How does a small helical protein grip a surface where greasy side chains sit right beside charged ones? Covering a leucine or valine releases ordered water, but covering a neighbouring lysine or aspartate takes away water that the charge needs. That was the problem posed by this site on a tail fiber assembly protein from Salmonella enterica.

Here is the target: MRHVKNFTKTTELTLVQQKLSENCSIQFIHDESGVDWYVLQKLFQPDTLKIQYDKTGLIIAADKDATKLFPPNCSVVEFADTDIPDGFQPGNFTYSNGVIAPVQIDYV

And here is the starting design, an 83-residue minibinder: SRAALRVLIEEIYYALKHETRNMMRKVRSEADLRQLEQIEADLDRILEEVDADPDMTEEELEEKIDQLFDLQEQLKGVIKRNQ

Predicted starting complex, target first:
Amino acid sequence: MRHVKNFTKTTELTLVQQKLSENCSIQFIHDESGVDWYVLQKLFQPDTLKIQYDKTGLIIAADKDATKLFPPNCSVVEFADTDIPDGFQPGNFTYSNGVIAPVQIDYV
Amino acid sequence: SRAALRVLIEEIYYALKHETRNMMRKVRSEADLRQLEQIEADLDRILEEVDADPDMTEEELEEKIDQLFDLQEQLKGVIKRNQ
Repeated sequence: MRHVKNFTKTTELTLVQQKLSENCSIQFIHDESGVDWYVLQKLFQPDTLKIQYDKTGLIIAADKDATKLFPPNCSVVEFADTDIPDGFQPGNFTYSNGVIAPVQIDYV
Repeated sequence: SRAALRVLIEEIYYALKHETRNMMRKVRSEADLRQLEQIEADLDRILEEVDADPDMTEEELEEKIDQLFDLQEQLKGVIKRNQ
């Protein structure tokens, strides 16, 4: 299961990336290994759910089609359908150490 | 190298496809929507041709890159009309 972490905005664009962003809103981001998101999209399995989570662990987007995601300041990890908890939806679940769990609301 | 050109083609393809899909949600005319659908189909066709022939020469791969940038010019035209 592929897990690509800690995307940040690419500010030192290649010549091709510069041409792609001219007069367009196209932006580029790279993971912590420096690999561009548009290169990484092919590496996911087609039938898994791709989970986008932010730095707090909150899952903010999910899709089986990785090309529908754009994850600045996030990480992306894929899960088999059998590992997705019942009632899962973005916004109400967190990711930590391989586990998807509901957001905890504490009464203090 | 041919491997580097294939990686570059994929980067260009996925970036253009993402922006094309974003524009499909924004355009207000049927003609612009049809043009975006045609751009997406042509993007997909180019990647399919590249993936189907592992023996493409560097010259052939560079021709595919030129075709992708021709599609970008069409996409820029749609973006400009809808600003």

The binder faced the target with its first and third helices, and each trial edited the best design so far. All structures and binding outcomes here were computed, and none was measured.

## Trial 1: position 16

Changing Leu16 to Phe, in the binder's first helix, was predicted to weaken binding greatly, and leucine stayed. It had rested against target Leu20. The variant could not be placed reliably on the target, so we can only infer that a rigid ring was too bulky here.

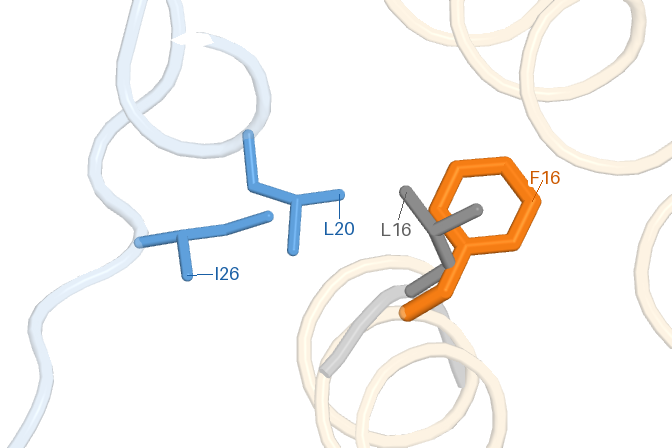
Leu16 to Phe, laid onto the earlier design's pose, with the old side chain gray, the new one orange, and target Leu20 and Ile26 blue. The close-ups each come from a single predicted structure, whose polar contacts are dashed; the description keeps to bonds found in a majority of the models.

## Trial 2: position 8

Leu8 to Glu, also in the first helix, ranked higher and was carried forward. Glutamate lay against target Val16, just as leucine had. Its carbon stem may have preserved the packing while its charge faced water, but the contacts did not explain the gain.

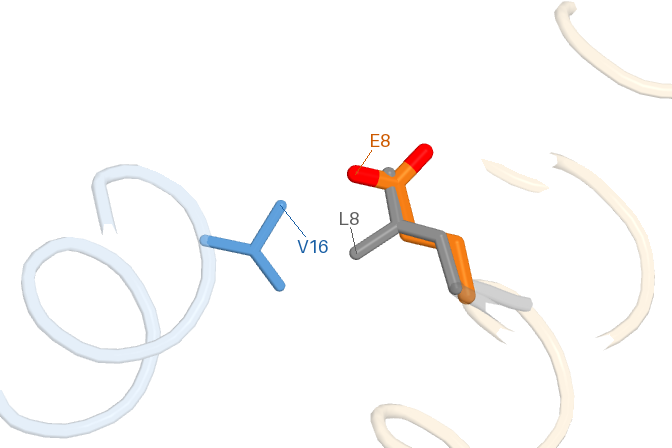
Leu8 to Glu beside target Val16.

## Trial 3: position 79

Ile79 to Val, in the third helix, left the ranking about level and was not kept. Isoleucine had touched target Cys24, whereas the shorter valine made no consistent contact. That touch apparently contributed little.

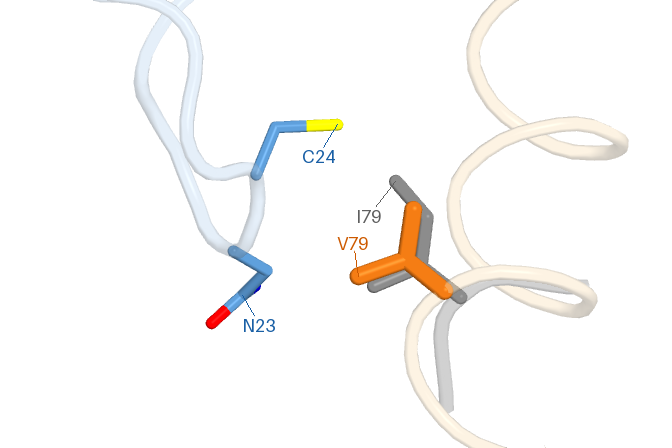
Ile79 to Val near target Asn23 and Cys24.

## Trial 4: positions 11 and 14

Glu11 to Arg together with Tyr14 to Phe made the design much less likely to bind, by the model, and both were dropped. Glu11 had hydrogen-bonded to target Gln17 and lain against Val39, close to the like charge of Asp36. Tyr14 had nestled among target Tyr38, Gln41 and Thr67. No dependable bound arrangement emerged, and this trial alone could not separate the edits.

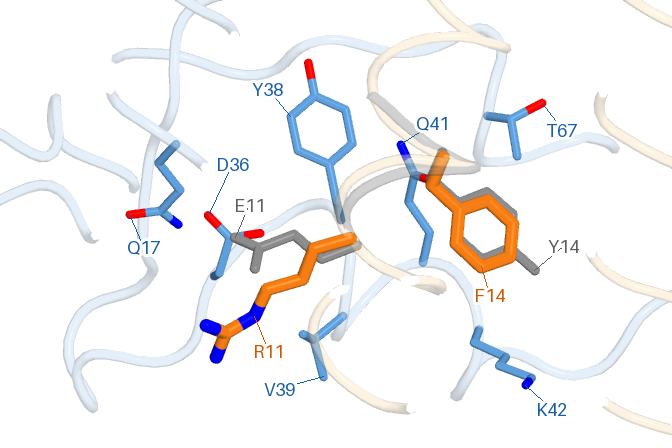
Glu11 to Arg and Tyr14 to Phe, with target Gln17, Asp36, Tyr38, Val39, Gln41 and Thr67.

## Trial 5: position 16

Leu16 to Phe, now tried with Glu8 in the binder, scored far below the best design so far and was discarded. Again, leucine's contact with target Leu20 gave way to an uncertain placement, consistent with limited room.

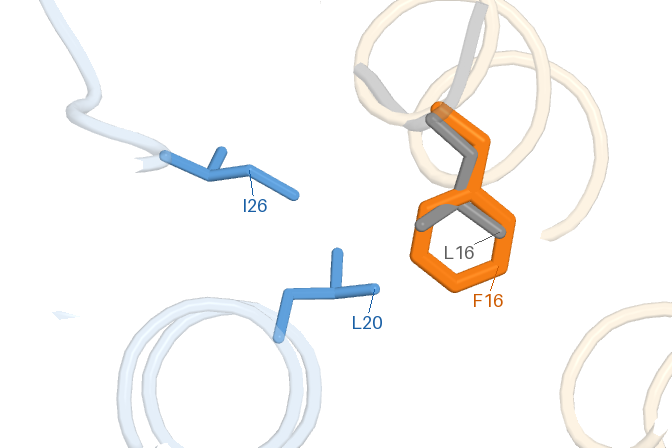
Leu16 to Phe beside target Leu20 and Ile26.

## Trial 6: position 69

Phe69 to His, in the third helix, was expected to reduce affinity sharply and was set aside. Phenylalanine had covered target Lys19 and Leu20, and with histidine the model found no convincing complex. A smaller, polar ring probably suited their hydrocarbon surfaces poorly.

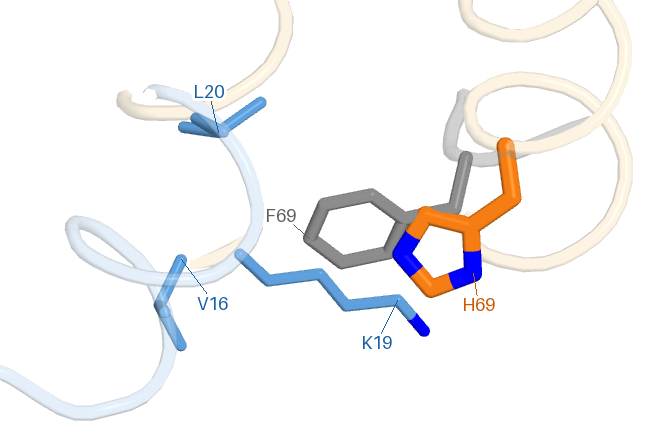
Phe69 to His with target Val16, Lys19 and Leu20.

## Trial 7: position 14

Tyr14 to Phe alone ranked about the same, so tyrosine stayed. The new ring still met target Tyr38, Gln41 and Thr67, and also touched Lys42. The hydroxyl therefore seemed dispensable, which pointed to the binder's Arg11 as the likely trouble in trial 4, even though arginine might have looked a natural partner for target Asp36.

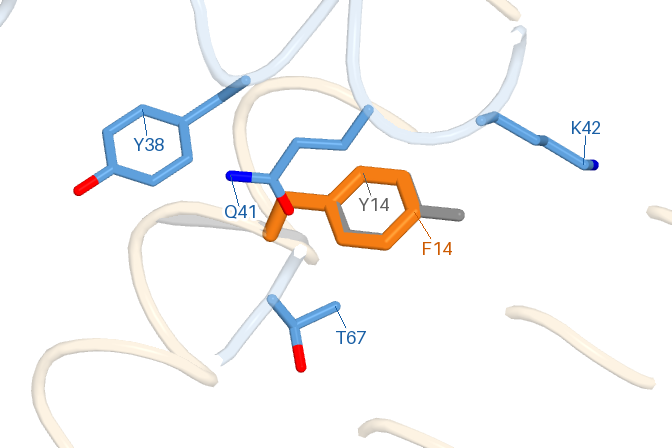
Tyr14 to Phe among target Tyr38, Gln41, Lys42 and Thr67.

## Trial 8: position 69

With Phe69 changed to Leu, the design ranked far lower and was not kept. Where the ring had lain on target Lys19 and Leu20, there was now no trustworthy placement. Leucine is greasy too, so the ring's size or flat shape presumably mattered.

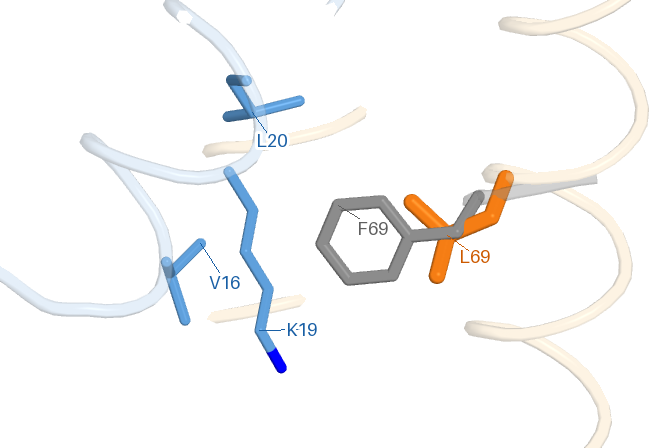
Phe69 to Leu with target Val16, Lys19 and Leu20.

## Trial 9: positions 8 and 76

Glu8 to Ser plus Lys76 to Phe was predicted to weaken binding, and neither went forward. Serine only grazed target Val16. In the third helix, Lys76 had formed a salt bridge with target Glu22 and touched Asn23 and Cys24, but phenylalanine kept only Asn23. The binder's Ala15 also left target Phe28, and its Glu19 lost a hydrogen bond to target Ser25. Either edit could have been responsible.

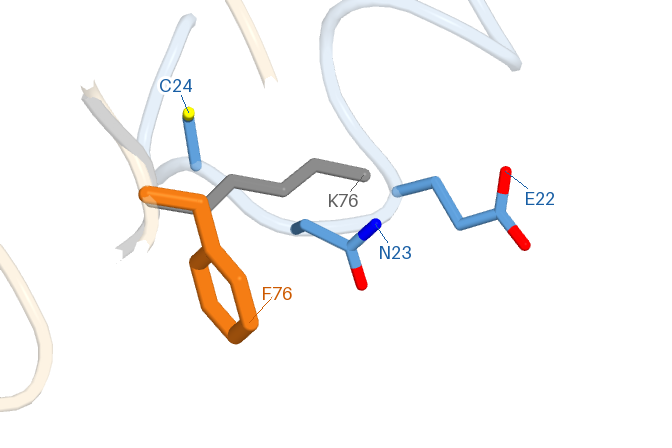
Lys76 to Phe beside target Glu22, Asn23 and Cys24.

## Trial 10: position 14

Tyr14 to Leu scored far below the best design so far, which stood. Leucine reached target Tyr38 but not Gln41 or Thr67. Farther off, binder Val7 and Glu11 lost target Val39, and binder Lys76 lost target Asn23. Since phenylalanine had been tolerated, a broad aromatic ring probably helped seat the whole helix.

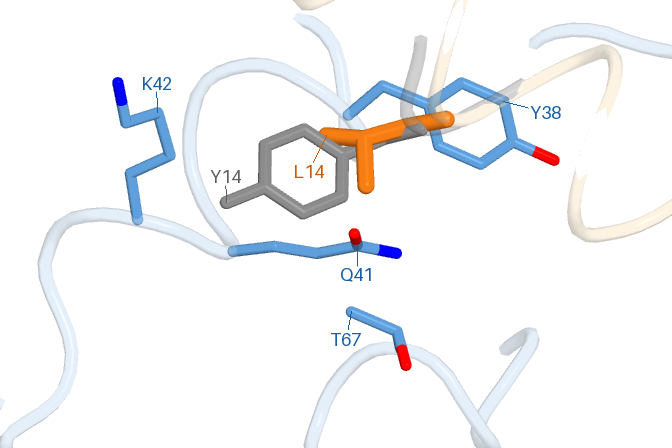
Tyr14 to Leu among target Tyr38, Gln41, Lys42 and Thr67.

## Trial 11: position 10

Glu10 to Trp, in the first helix, was expected to enhance affinity and was adopted. It gave up a salt bridge to target Lys42 but still lay against that residue. Lysine has a long hydrocarbon stem, and covering it with a large ring may have been worth more than an exposed charge pair. Meanwhile binder Glu11 gained packing against target Gln17, although binder Ala15 and Glu19 lost their respective packing on target Phe28 and hydrogen bond to Ser25.

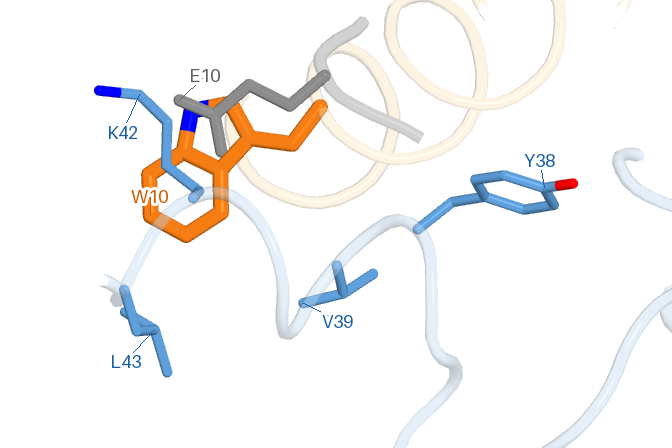
Glu10 to Trp with target Tyr38, Val39, Lys42 and Leu43.

## Trial 12: positions 18 and 69

Combining His18 to Ile with Phe69 to Trp left the design far less likely to bind, by the model, and the pair was dropped. His18, in the first helix, had touched target Tyr38 and hydrogen-bonded to the backbone of Thr67. Isoleucine's side chain cannot make that bond, and tryptophan may have crowded target Lys19 and Leu20. With no reliable complex, the cause stayed unresolved.

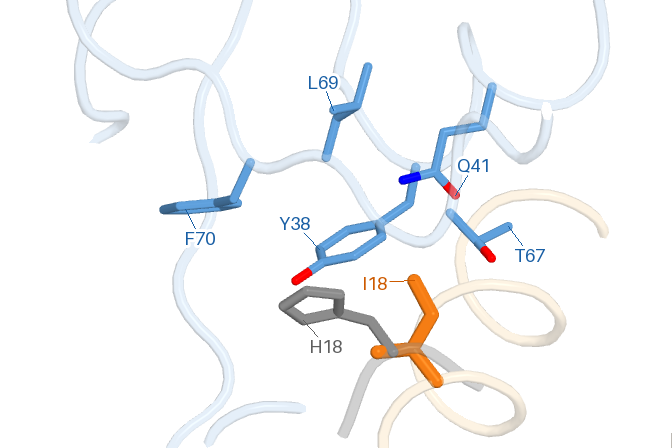
His18 to Ile near target Tyr38, Thr67 and Phe70.

## Trial 13: positions 8 and 12

Glu8 to Tyr with Ile12 to Val ranked much lower, and neither was retained. Tyrosine still touched target Val16, but valine lost isoleucine's contact there and kept only Leu20. Packing also lapsed between binder Glu11 and target Gln17, and between binder Lys76 and target Glu22. Valine may have left a gap, though tyrosine's bulk could equally have mattered.

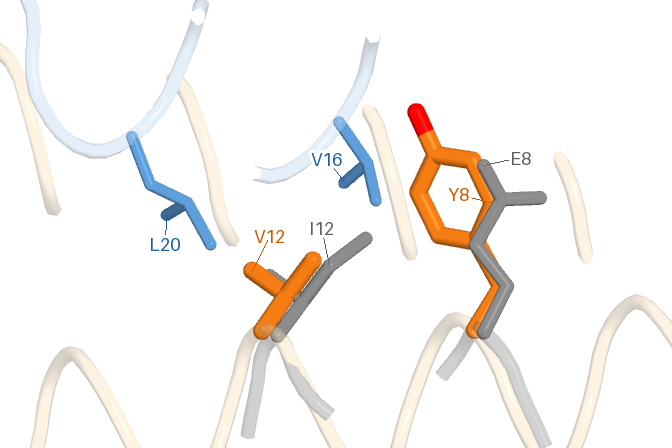
Glu8 to Tyr and Ile12 to Val beside target Val16 and Leu20.

## Trial 14: position 69

Phe69 to Leu, now in the binder carrying Trp10, was predicted to weaken binding and was again rejected, though the drop was smaller than before. Leucine lost target Leu20 and merely brushed Lys19, while binder Lys76 came near that lysine's like charge. This supported the idea that leucine lacked the ring's reach.

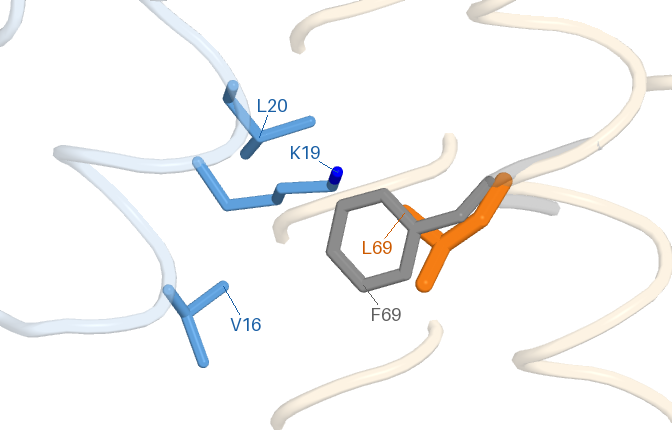
Phe69 to Leu near target Val16, Lys19 and Leu20.

## Trial 15: positions 11 and 72

Glu11 to Leu with Gln72 to Leu scored above the best design so far, and both were carried forward. Leu11 gave up the hydrogen bond to target Gln17 but lay against Gln17, Asp36 and Val39, with no negative charge to repel Asp36. In the third helix, Leu72 stayed on target Leu20 without glutamine's hydrogen bonds to the Lys19 and Leu20 backbone.

Elsewhere in the binder, Trp10 reached target Val39, Glu19 regained its bond to target Ser25, and Phe69 slipped off target Leu20. Lys76 traded its salt bridge and packing with target Glu22 for a hydrogen bond to the backbone of target Lys19. Less repulsion and easier burial plausibly helped, but neither edit could be credited alone.

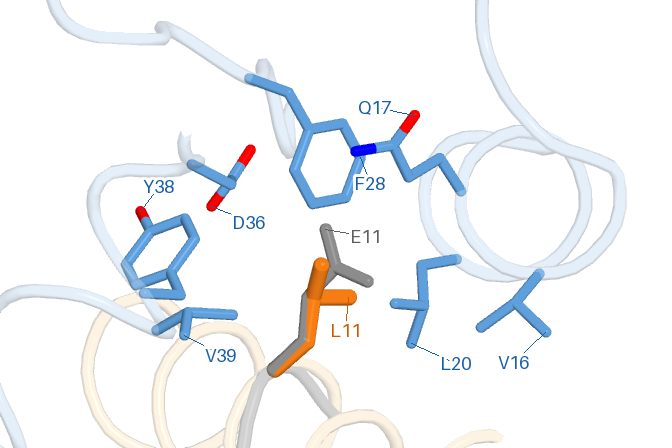
Glu11 to Leu with target Gln17, Asp36, Val39 and their neighbours.

## Trial 16: position 14

Tyr14 to Phe, in this newer design, left predicted binding essentially unchanged, and tyrosine remained. Either ring contacted target Tyr38, Gln41, Lys42 and Thr67, again suggesting that the hydroxyl added little.

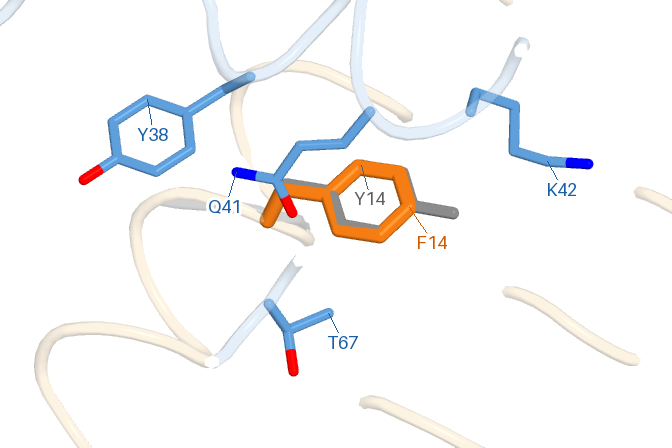
Tyr14 to Phe beside target Tyr38, Gln41, Lys42 and Thr67.

## Trial 17: position 72

Leu72 to Arg was expected to reduce affinity greatly, so leucine stayed. Arginine still touched target Leu20 and added hydrogen bonds to the backbone of Lys19, Leu20 and Glu22. Binder Ala15 and Phe69 even regained target Phe28 and Leu20, respectively. However, binder Lys76 lost its bonds to the backbone of target Lys19 and Glu22, and Trp10 left target Val39. Arginine may have displaced Lys76 while paying to bury its own charge.

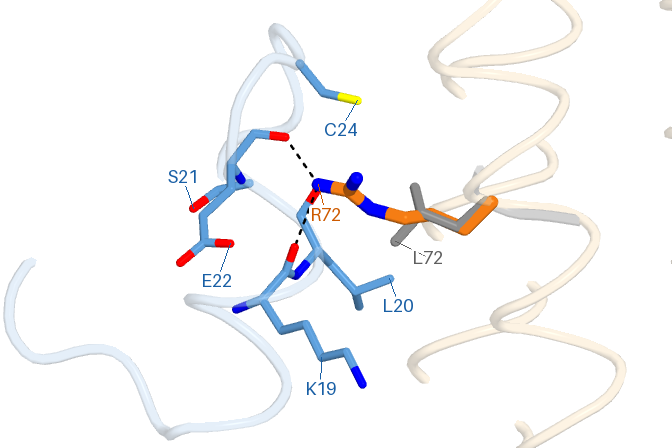
Leu72 to Arg with target Lys19, Leu20 and Glu22.

The best design overall came from trial 15 and ranked far above the start. It carried Leu8 to Glu, Glu10 to Trp, Glu11 to Leu and Gln72 to Leu.

Here is its sequence: SRAALRVEIWLIYYALKHETRNMMRKVRSEADLRQLEQIEADLDRILEEVDADPDMTEEELEEKIDQLFDLLEQLKGVIKRNQ

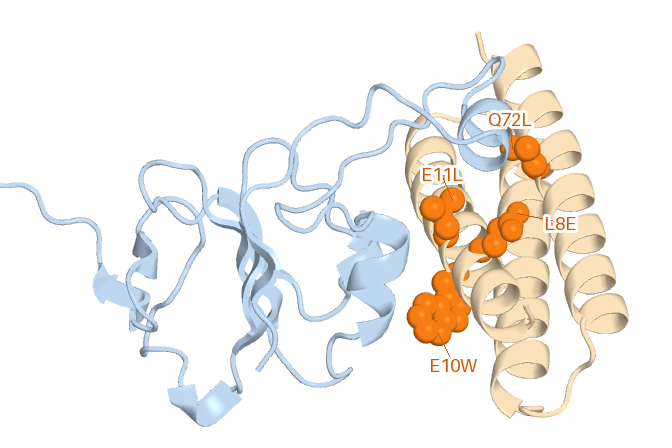
The final complex, with the target pale blue, the binder pale orange, and side chains that differ from the start as orange spheres.

So what does this target want? On the binder's first helix, the predictions favored an aromatic ring at 14, tyrosine or phenylalanine, against target Tyr38, Gln41 and Thr67. They also favored tryptophan at 10 over target Lys42, leucine at 16 on target Leu20, and glutamate over leucine at 8. On the third helix, they favored phenylalanine at 69 against target Lys19.

Other preferences rested only on paired edits: leucines at binder positions 11 and 72, isoleucine at 12 spanning target Val16 and Leu20, histidine at 18 by target Tyr38, and lysine at 76 reaching the target's backbone.

The predictions argued against phenylalanine at 16, leucine at 14 or 69, histidine at 69, and arginine at 72 and probably 11. On the whole, they favored nonpolar side chains of closely fitting size and shape over extra salt bridges and hydrogen bonds.